# Fitting a nanobody to a YokE-like PH domain

How can one binder suit a surface that mixes oily side chains with charged ones? Nonpolar groups favor being buried against a matching shape, while charged groups pay for losing water unless they find a polar partner. This site, on a YokE-like PH domain-containing protein from Actinomycetes, presents both kinds across its strands and loops.

Target sequence: MTSTRASMSYATALNRNELFESPGLRRDIPALLHPEEEVLLVLPGVAGDFPDVMIATADRFLLASVAGPLKRSKIKKEVPAAQVTGARYRSGLFSRMRVATAAGGEITMVPNRKADAERFAHEFEHLIRTGSLPR

Starting nanobody (VHH): EVQLVESGGGLVQAGGSLRLSCAASGFTAFIFGMTWYRQAPGKEREWVAAINFRGNTEYADSVKGRFTISRDNSKNTVYLQMNSLKPEDTAVYYCNVLAIDDDGIEYDYWGQGTQVTVSS

Predicted starting complex, target first:
């Protein structure tokens, strides 16, 4: 059995979400991570019709595309953890997960599930403020 | 070139109907949603109705039951059907598009507006 800190922690964080069958999300995304990287939070979502994922690790925040018939998995955006300044999700018609950065912009994604996005935002805000996930 | 063109405004008697259109063209970013706003003389611009990319809609309380927002995916066009019009609906109506690029960066676009005048 071959596992890395990244693959094990990613699977744990991913499994907290309401899941869809997605080999790309489960299999291909961990391969983009450094083997020793500790994944803290994962939020699956979409860019239009195509699956995306937000990942917070101990070292960085990532937005990545998920592999499908027409698209390969890749990191789309990467920000050091120290440069993430906020995370918020507000329910409504135009709801999306919004991650603020020190550069002044926001990275956004439409999450698959409202409840998952609410938890992700709450826990990521706690992580930003305190340096650790809530208990 | 990104363009938003509103049309369908005009003068109508109270109780009448109008259908506004907002045609979006030139977008390379993903259109997340489209919103109608209005601004009456001497008043702040107010939110009226919105539709997201999944087809879900919301309405301001003042227009709920009288206005219907819809879209034609094949034409990137959004419509606002306005029924049972009242003099207080008199305003310039604006279309807003929220677009998101592949990197997750958001852009707001506004049309020039179309005048709706409801006479008593």
């Amino acid at each position: 059995m071959t596992s890395t800190r990244a693959s094990m922690s990613y699977a744990t964080a991913l499994n907290r979400n309401e899941l869809f069958e997605s080999p790309g999300l489960r299999r291909d995304i961990p391969a983009l991570l450094h083997p020793e990287e500790e994944v803290l939070l994962v939020l699956p979502g979409v860019a239009g019709d195509f699956p995306d994922v937000m990942i917070a690790t101990a070292d960085r925040f990532l937005l990545a595309s998920v592999a499908g018939p027409l698209k390969r998995s890749k990191i789309k955006k990467e920000v050091p953890a120290a440069q993430v300044t906020g995370a918020r999700y507000r329910s409504g018609l135009f709801s999306r997960m919004r991650v603020a950065t020190a550069a002044g912009g926001e990275i956004t994604m439409v999450p698959n599930r409202k409840a998952d996005a609410e938890r992700f935002a709450h826990e990521f805000e706690h992580l930003i403020r305190t340096g650790s996930l809530p208990r | 070139e990104v363009q938003l063109v509103e049309s369908g405004g005009g003068l109508v008697q109270a109780g009448g109907s109008l259908r506004l259109s907002c045609a979006a063209s030139g977008f390379t970013a993903f259109i997340f949603g489209m919103t109608w706003y209005r601004q009456a003389p001497g008043k702040e611009r107010e939110w009226v109705a919105a539709i997201n990319f999944r087809g879900n809609t919301e309405y301001a309380d003042s227009v709920k039951g009288r206005f219907t927002i819809s879209r034609d995916n094949s034409k990137n066009t959004v419509y606002l059907q306005m029924n049972s019009l009242k003099p207080e609906d008199t305003a310039v109506y604006y279309c807003n598009v929220l677009a998101i690029d592949d990197d997750g960066i958001e852009y707001d676009y506004w049309g020039q507006g179309t005048q709706v005048t409801v006479s008593s």

All structures here are computed, and so is every verdict on whether binding rises, falls or holds steady; nothing is measured. Residues are numbered sequentially along each chain, without an antibody numbering scheme. Substitutions are always in the binder, whose variable loops are CDR1, CDR2 and CDR3. Each variant is made from, and compared with, the best design so far, called the baseline. The first baseline is the starting nanobody, which has no reliably modelled position on the target.

## 1. D102E and G104I

Q: What happens when CDR3 gets a longer acid at 102 and a branched side chain at 104?

A: The pair is predicted to weaken binding. Neither the baseline nor the variant docks convincingly, so contacts cannot explain the decline or assign it to either substitution. Both are dropped.

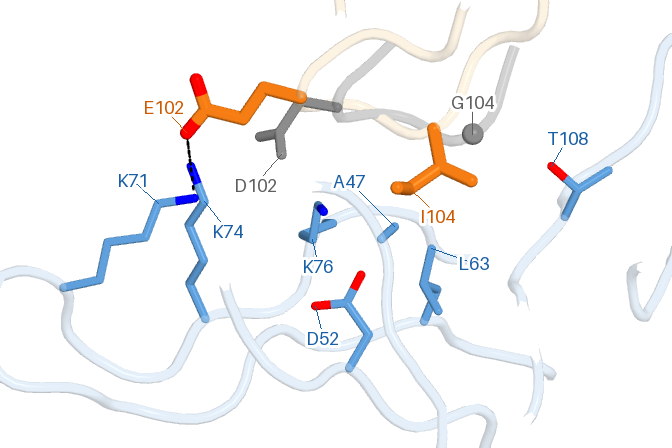
Binder substitutions D102E and G104I near target residues including L63, K74, K76 and T108, with old side chains gray, new ones orange and target residues blue. Dashes in these pictures mark polar contacts in a single prediction; some don't hold up in repeat predictions, and the text doesn't count them.

## 2. R54N

Q: What if R54 in CDR2 becomes a short, neutral amide?

A: Predicted binding weakens. Asparagine gives up arginine's reach and charge, but with no dependable placement before or after, the cause is unclear. R54 stays.

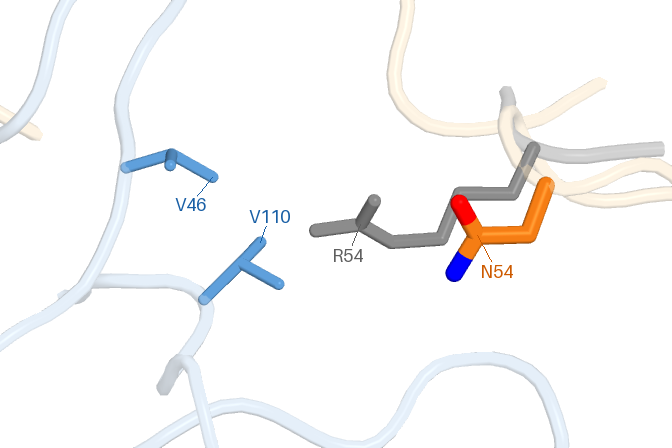
Binder substitution R54N with target V46 and V110.

## 3. T57F and I105R

Q: How does an aromatic ring in CDR2 combine with a positive charge in CDR3?

A: Together they are predicted to strengthen binding, and both enter the baseline. The nanobody now takes up a defined position, in which F57 grazes target L93 and R105 has no lasting target partner. A ring is a reasonable neighbor for leucine, but so light a touch explains little, and this variant cannot divide the credit.

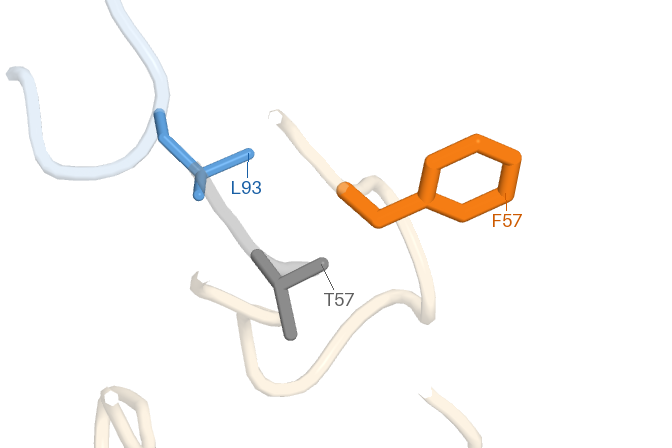
Binder substitution T57F with target L93.

## 4. G104Y

Q: What does tyrosine do in place of the CDR3 glycine?

A: It is predicted to weaken binding greatly. In the baseline, the backbone of G104 hydrogen-bonds to target R96; with tyrosine, the docking becomes uncertain. Glycine allows tight approaches and unusual backbone angles, either of which this loop may need. G104 is kept.

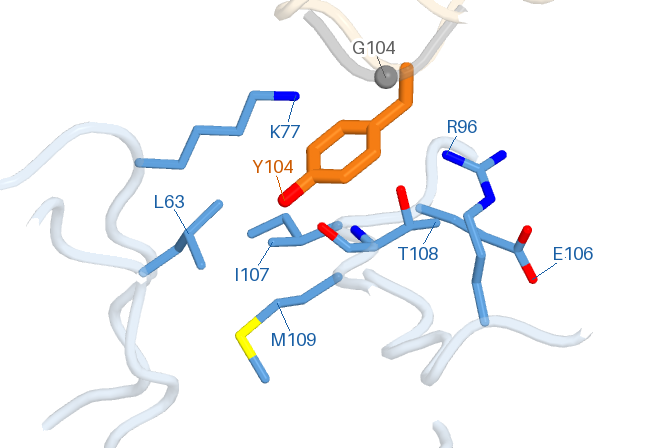
Binder substitution G104Y, laid onto the baseline's pose, with target residues including R96, E106 and T108.

## 5. F57L

Q: How does leucine compare with phenylalanine at CDR2 position 57?

A: Binding is predicted to be much weaker. F57 only brushes target L93, yet the leucine variant has no settled placement. Being nonpolar is apparently not enough, and the ring's size or flatness may matter in a way the contacts do not reveal. F57 remains.

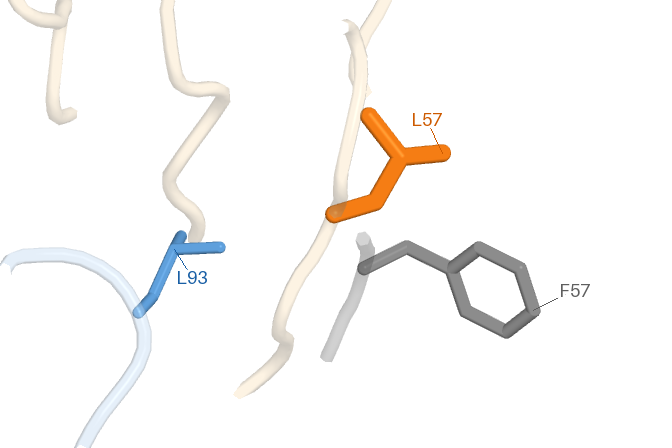
Binder substitution F57L with target L93.

## 6. L98G and G104Y

Q: What follows when CDR3 trades a leucine for glycine and a glycine for tyrosine?

A: Predicted binding falls steeply, and both are discarded. In the baseline, L98 rests against target F94 and the G104 backbone bonds to target R96; the variant cannot be placed reliably. Removing leucine plausibly costs nonpolar packing, but G104Y alone already fares badly, so the effect of L98G is unknown.

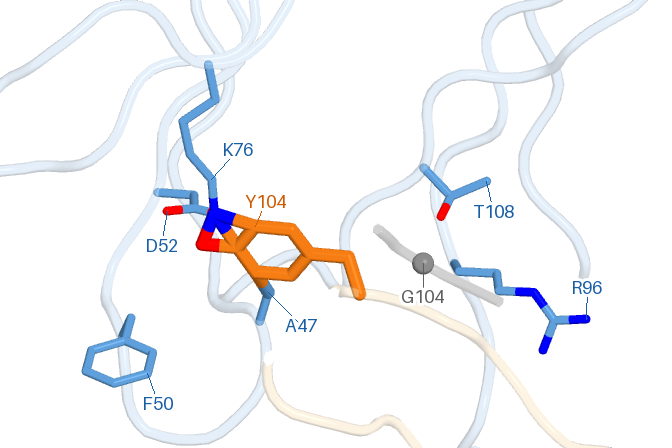
Binder substitution G104Y, from the variant that also carries L98G, with target residues including K76, R96 and T108.

## 7. G33V

Q: What comes of putting valine at CDR1 position 33?

A: The substitution is predicted to weaken binding sharply. G33 just reaches target F94, and with valine the complex is no longer well defined. Although valine suits an aromatic neighbor chemically, there may be no room for its branched side chain. Glycine stays.

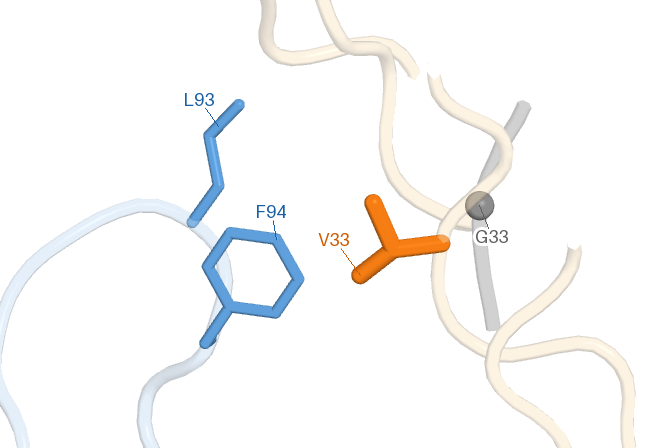
Binder substitution G33V with target L93 and F94.

## 8. F30W

Q: What is the effect of a larger aromatic at CDR1 position 30?

A: Much weaker binding is predicted. F30 lies against target G48, whereas the tryptophan variant finds no convincing fit. Packing on a glycine means lying close to the backbone, which may suit a single ring better than a fused pair. F30 is retained.

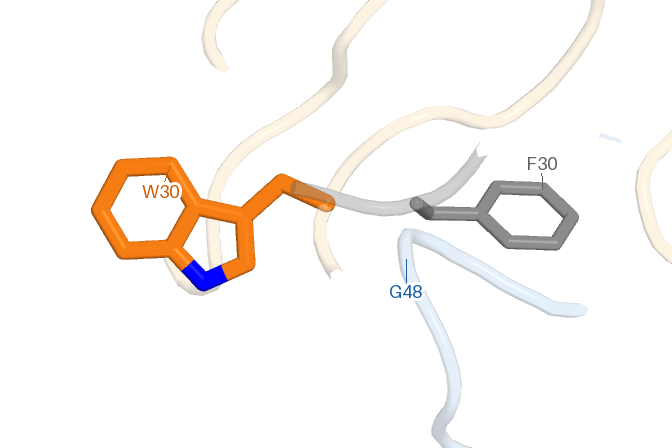
Binder substitution F30W with target G48.

## 9. N56H and D103Y

Q: How does the design respond to rings at 56 in CDR2 and 103 in CDR3?

A: The combination is predicted to weaken binding considerably and is set aside. N56 lightly touches target L93, and D103 does the same with target K77; the variant's position is unresolved. Losing an acid near a lysine could be costly, but either substitution might be responsible.

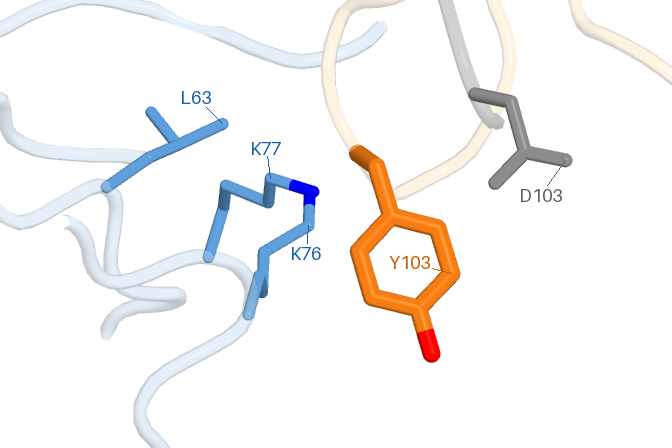
Binder substitution D103Y with target L63, K76 and K77.

## 10. R54L and E106W

Q: What if charged residues in CDR2 and CDR3 both become hydrophobic?

A: A large loss of binding is predicted. R54 hydrogen-bonds to the backbone of target P111, while binder E106 lies against target R96 and forms salt bridges with it and target R98. Leucine's side chain cannot hydrogen-bond, tryptophan cannot form salt bridges, and no trustworthy docking remains. Either loss could matter, and neither substitution is kept.

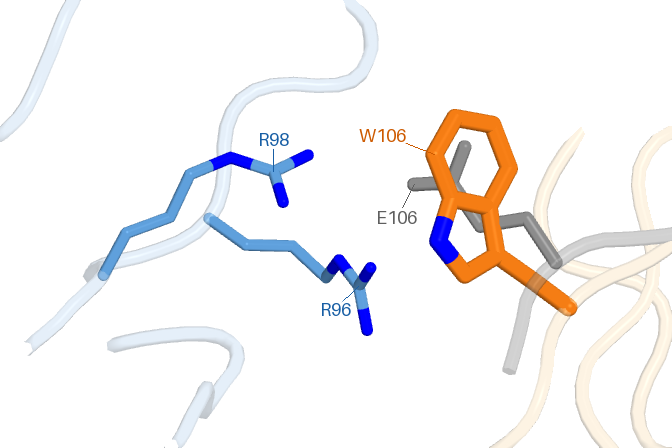
Binder substitution E106W, laid onto the baseline's pose, with target R96 and R98.

## 11. F32A

Q: What happens when F32 in CDR1 is cut back to a methyl group?

A: Alanine is predicted to weaken binding markedly. F32 nestles against target F94, R96 and V110, but the variant has no clear binding position. A methyl group is probably too short to cover that patch. The baseline stands.

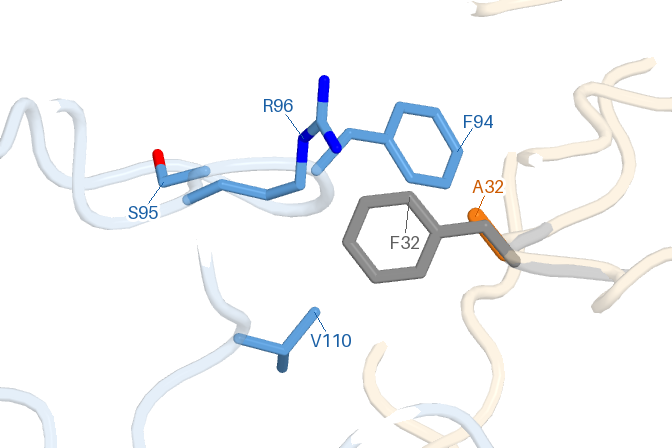
Binder substitution F32A, laid onto the baseline's pose, with target F94, R96 and V110.

## 12. I51Y and D103P

Q: What do tyrosine in CDR2 and proline in CDR3 do together?

A: They lower predicted binding by a wide margin, and both are rejected. I51 skims target L93 and F94, and D103 skims target K77; the variant loses its defined placement. Tyrosine's bulk or proline's rigid backbone could distort a loop, though such faint contacts settle nothing.

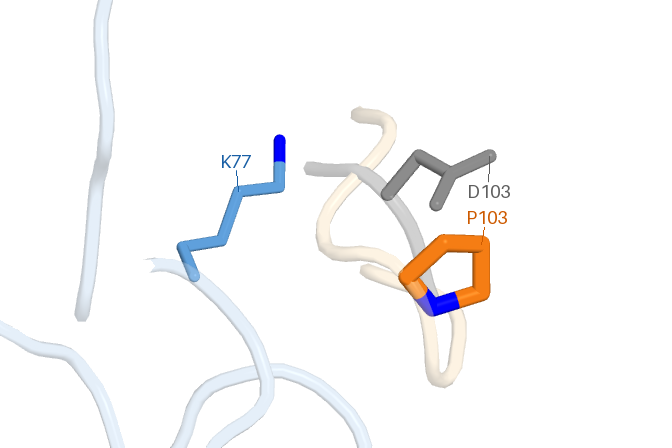
Binder substitution D103P with target K77.

## 13. F32G and F57H

Q: How does the design fare with glycine at CDR1 position 32 and histidine at CDR2 position 57?

A: Binding is predicted to weaken severely. With the docking now uncertain, neither F32's packing against target F94, R96 and V110 nor F57's slight touch on target L93 has a dependable replacement. Each position has already proved sensitive alone, so both substitutions may contribute. Neither is carried forward.

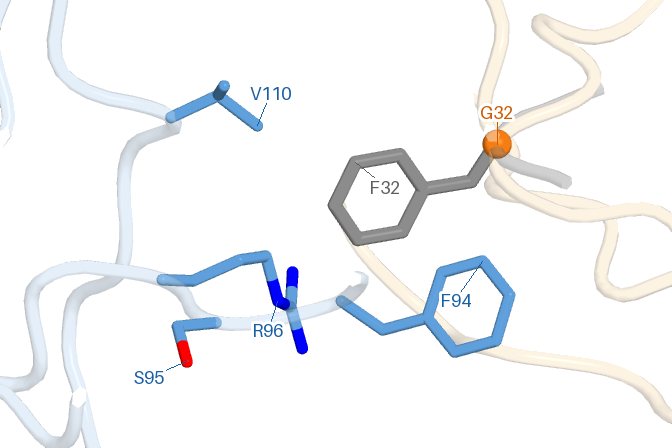
Binder substitution F32G, laid onto the baseline's pose, with target F94, R96 and V110.

## 14. F32L

Q: What does leucine do at CDR1 position 32?

A: It is predicted to strengthen binding greatly and joins the baseline. L32 keeps the packing on target F94 but gives up phenylalanine's contacts with target R96 and V110.

The interface also shifts elsewhere. Binder F30 gains packing on target A47, binder I100 settles against target T108, and binder D102 forms a salt bridge with target K74. The hydrogen bonds from R54 to target P111 and from G104 to target R96 disappear. Leucine may be large enough to cover F94, unlike alanine or glycine, yet compact enough to let the loops seat better than phenylalanine does.

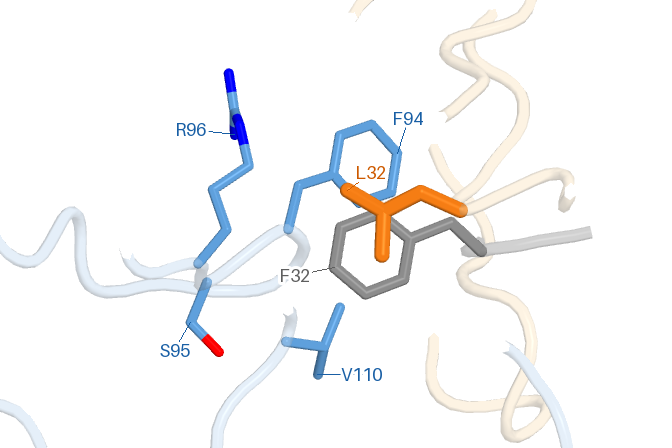
Binder substitution F32L with target F94, R96 and V110.

## 15. R105I

Q: What if CDR3 position 105 returns to its original isoleucine?

A: The reversal is predicted to weaken binding substantially, so R105 stays. Both side chains make only glancing contact with the target's E106, which leaves the difference unexplained. Arginine might attract that acid from a distance or help shape the acidic CDR3. Either way, this variant isolates its value in the L32 design.

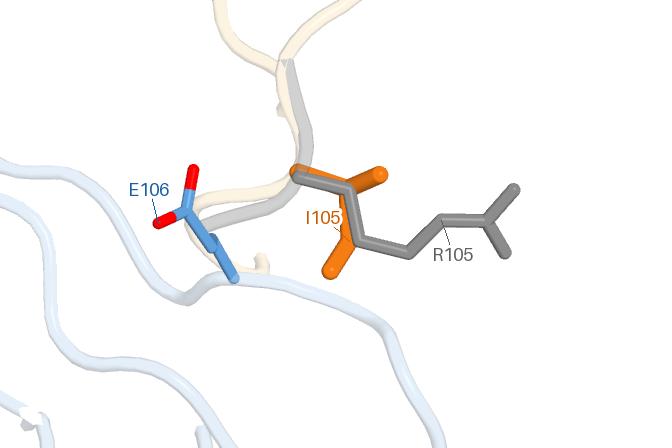
Binder substitution R105I with target E106.

## The resulting design

The best design is variant 14, carrying F32L, T57F and I105R. Its interface is modelled with confidence, and it is predicted to bind far more strongly than the starting nanobody.

Final sequence: EVQLVESGGGLVQAGGSLRLSCAASGFTAFILGMTWYRQAPGKEREWVAAINFRGNFEYADSVKGRFTISRDNSKNTVYLQMNSLKPEDTAVYYCNVLAIDDDGREYDYWGQGTQVTVSS

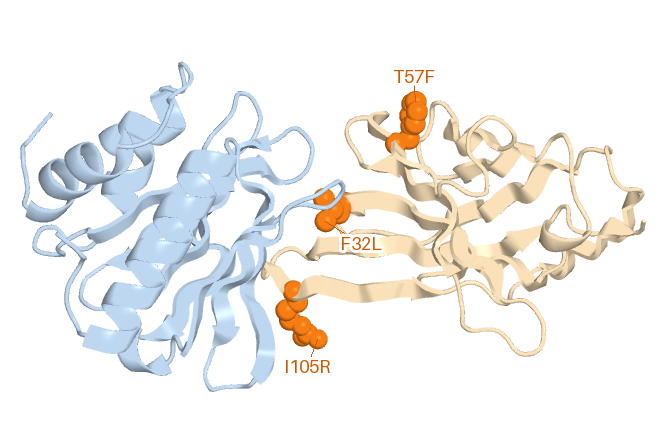
The final complex, with the target pale blue, the binder pale orange and side chains that differ from the start as orange spheres.

## What this target wants

The predictions favor closely fitted nonpolar side chains over the target's hydrophobic patches. Binder L32 and L98 meet target F94, while binder N52 packs against target L93 and F94 and hydrogen-bonds to the L93 backbone. Binder E58 also leans on L93. Aromatic rings cover the neighboring surface, with binder F30 on target A47, G48 and V110, and binder F53 on target V46 and V110.

For the basic residues, the predictions favor acids in CDR3. Binder D102 pairs with target K74 and K76, and binder E106 with target R96 and R98. Target T108 receives packing from binder I100, a hydrogen bond from binder E106 and a backbone-to-backbone hydrogen bond from binder G104.

They also favor keeping binder F57 and R105, although direct contacts explain neither. They disfavor a tiny side chain at binder position 32, where leucine does best, and added bulk at positions 30, 33 and 104. Replacing the CDR3 acids also looks risky, though that evidence comes only from paired substitutions.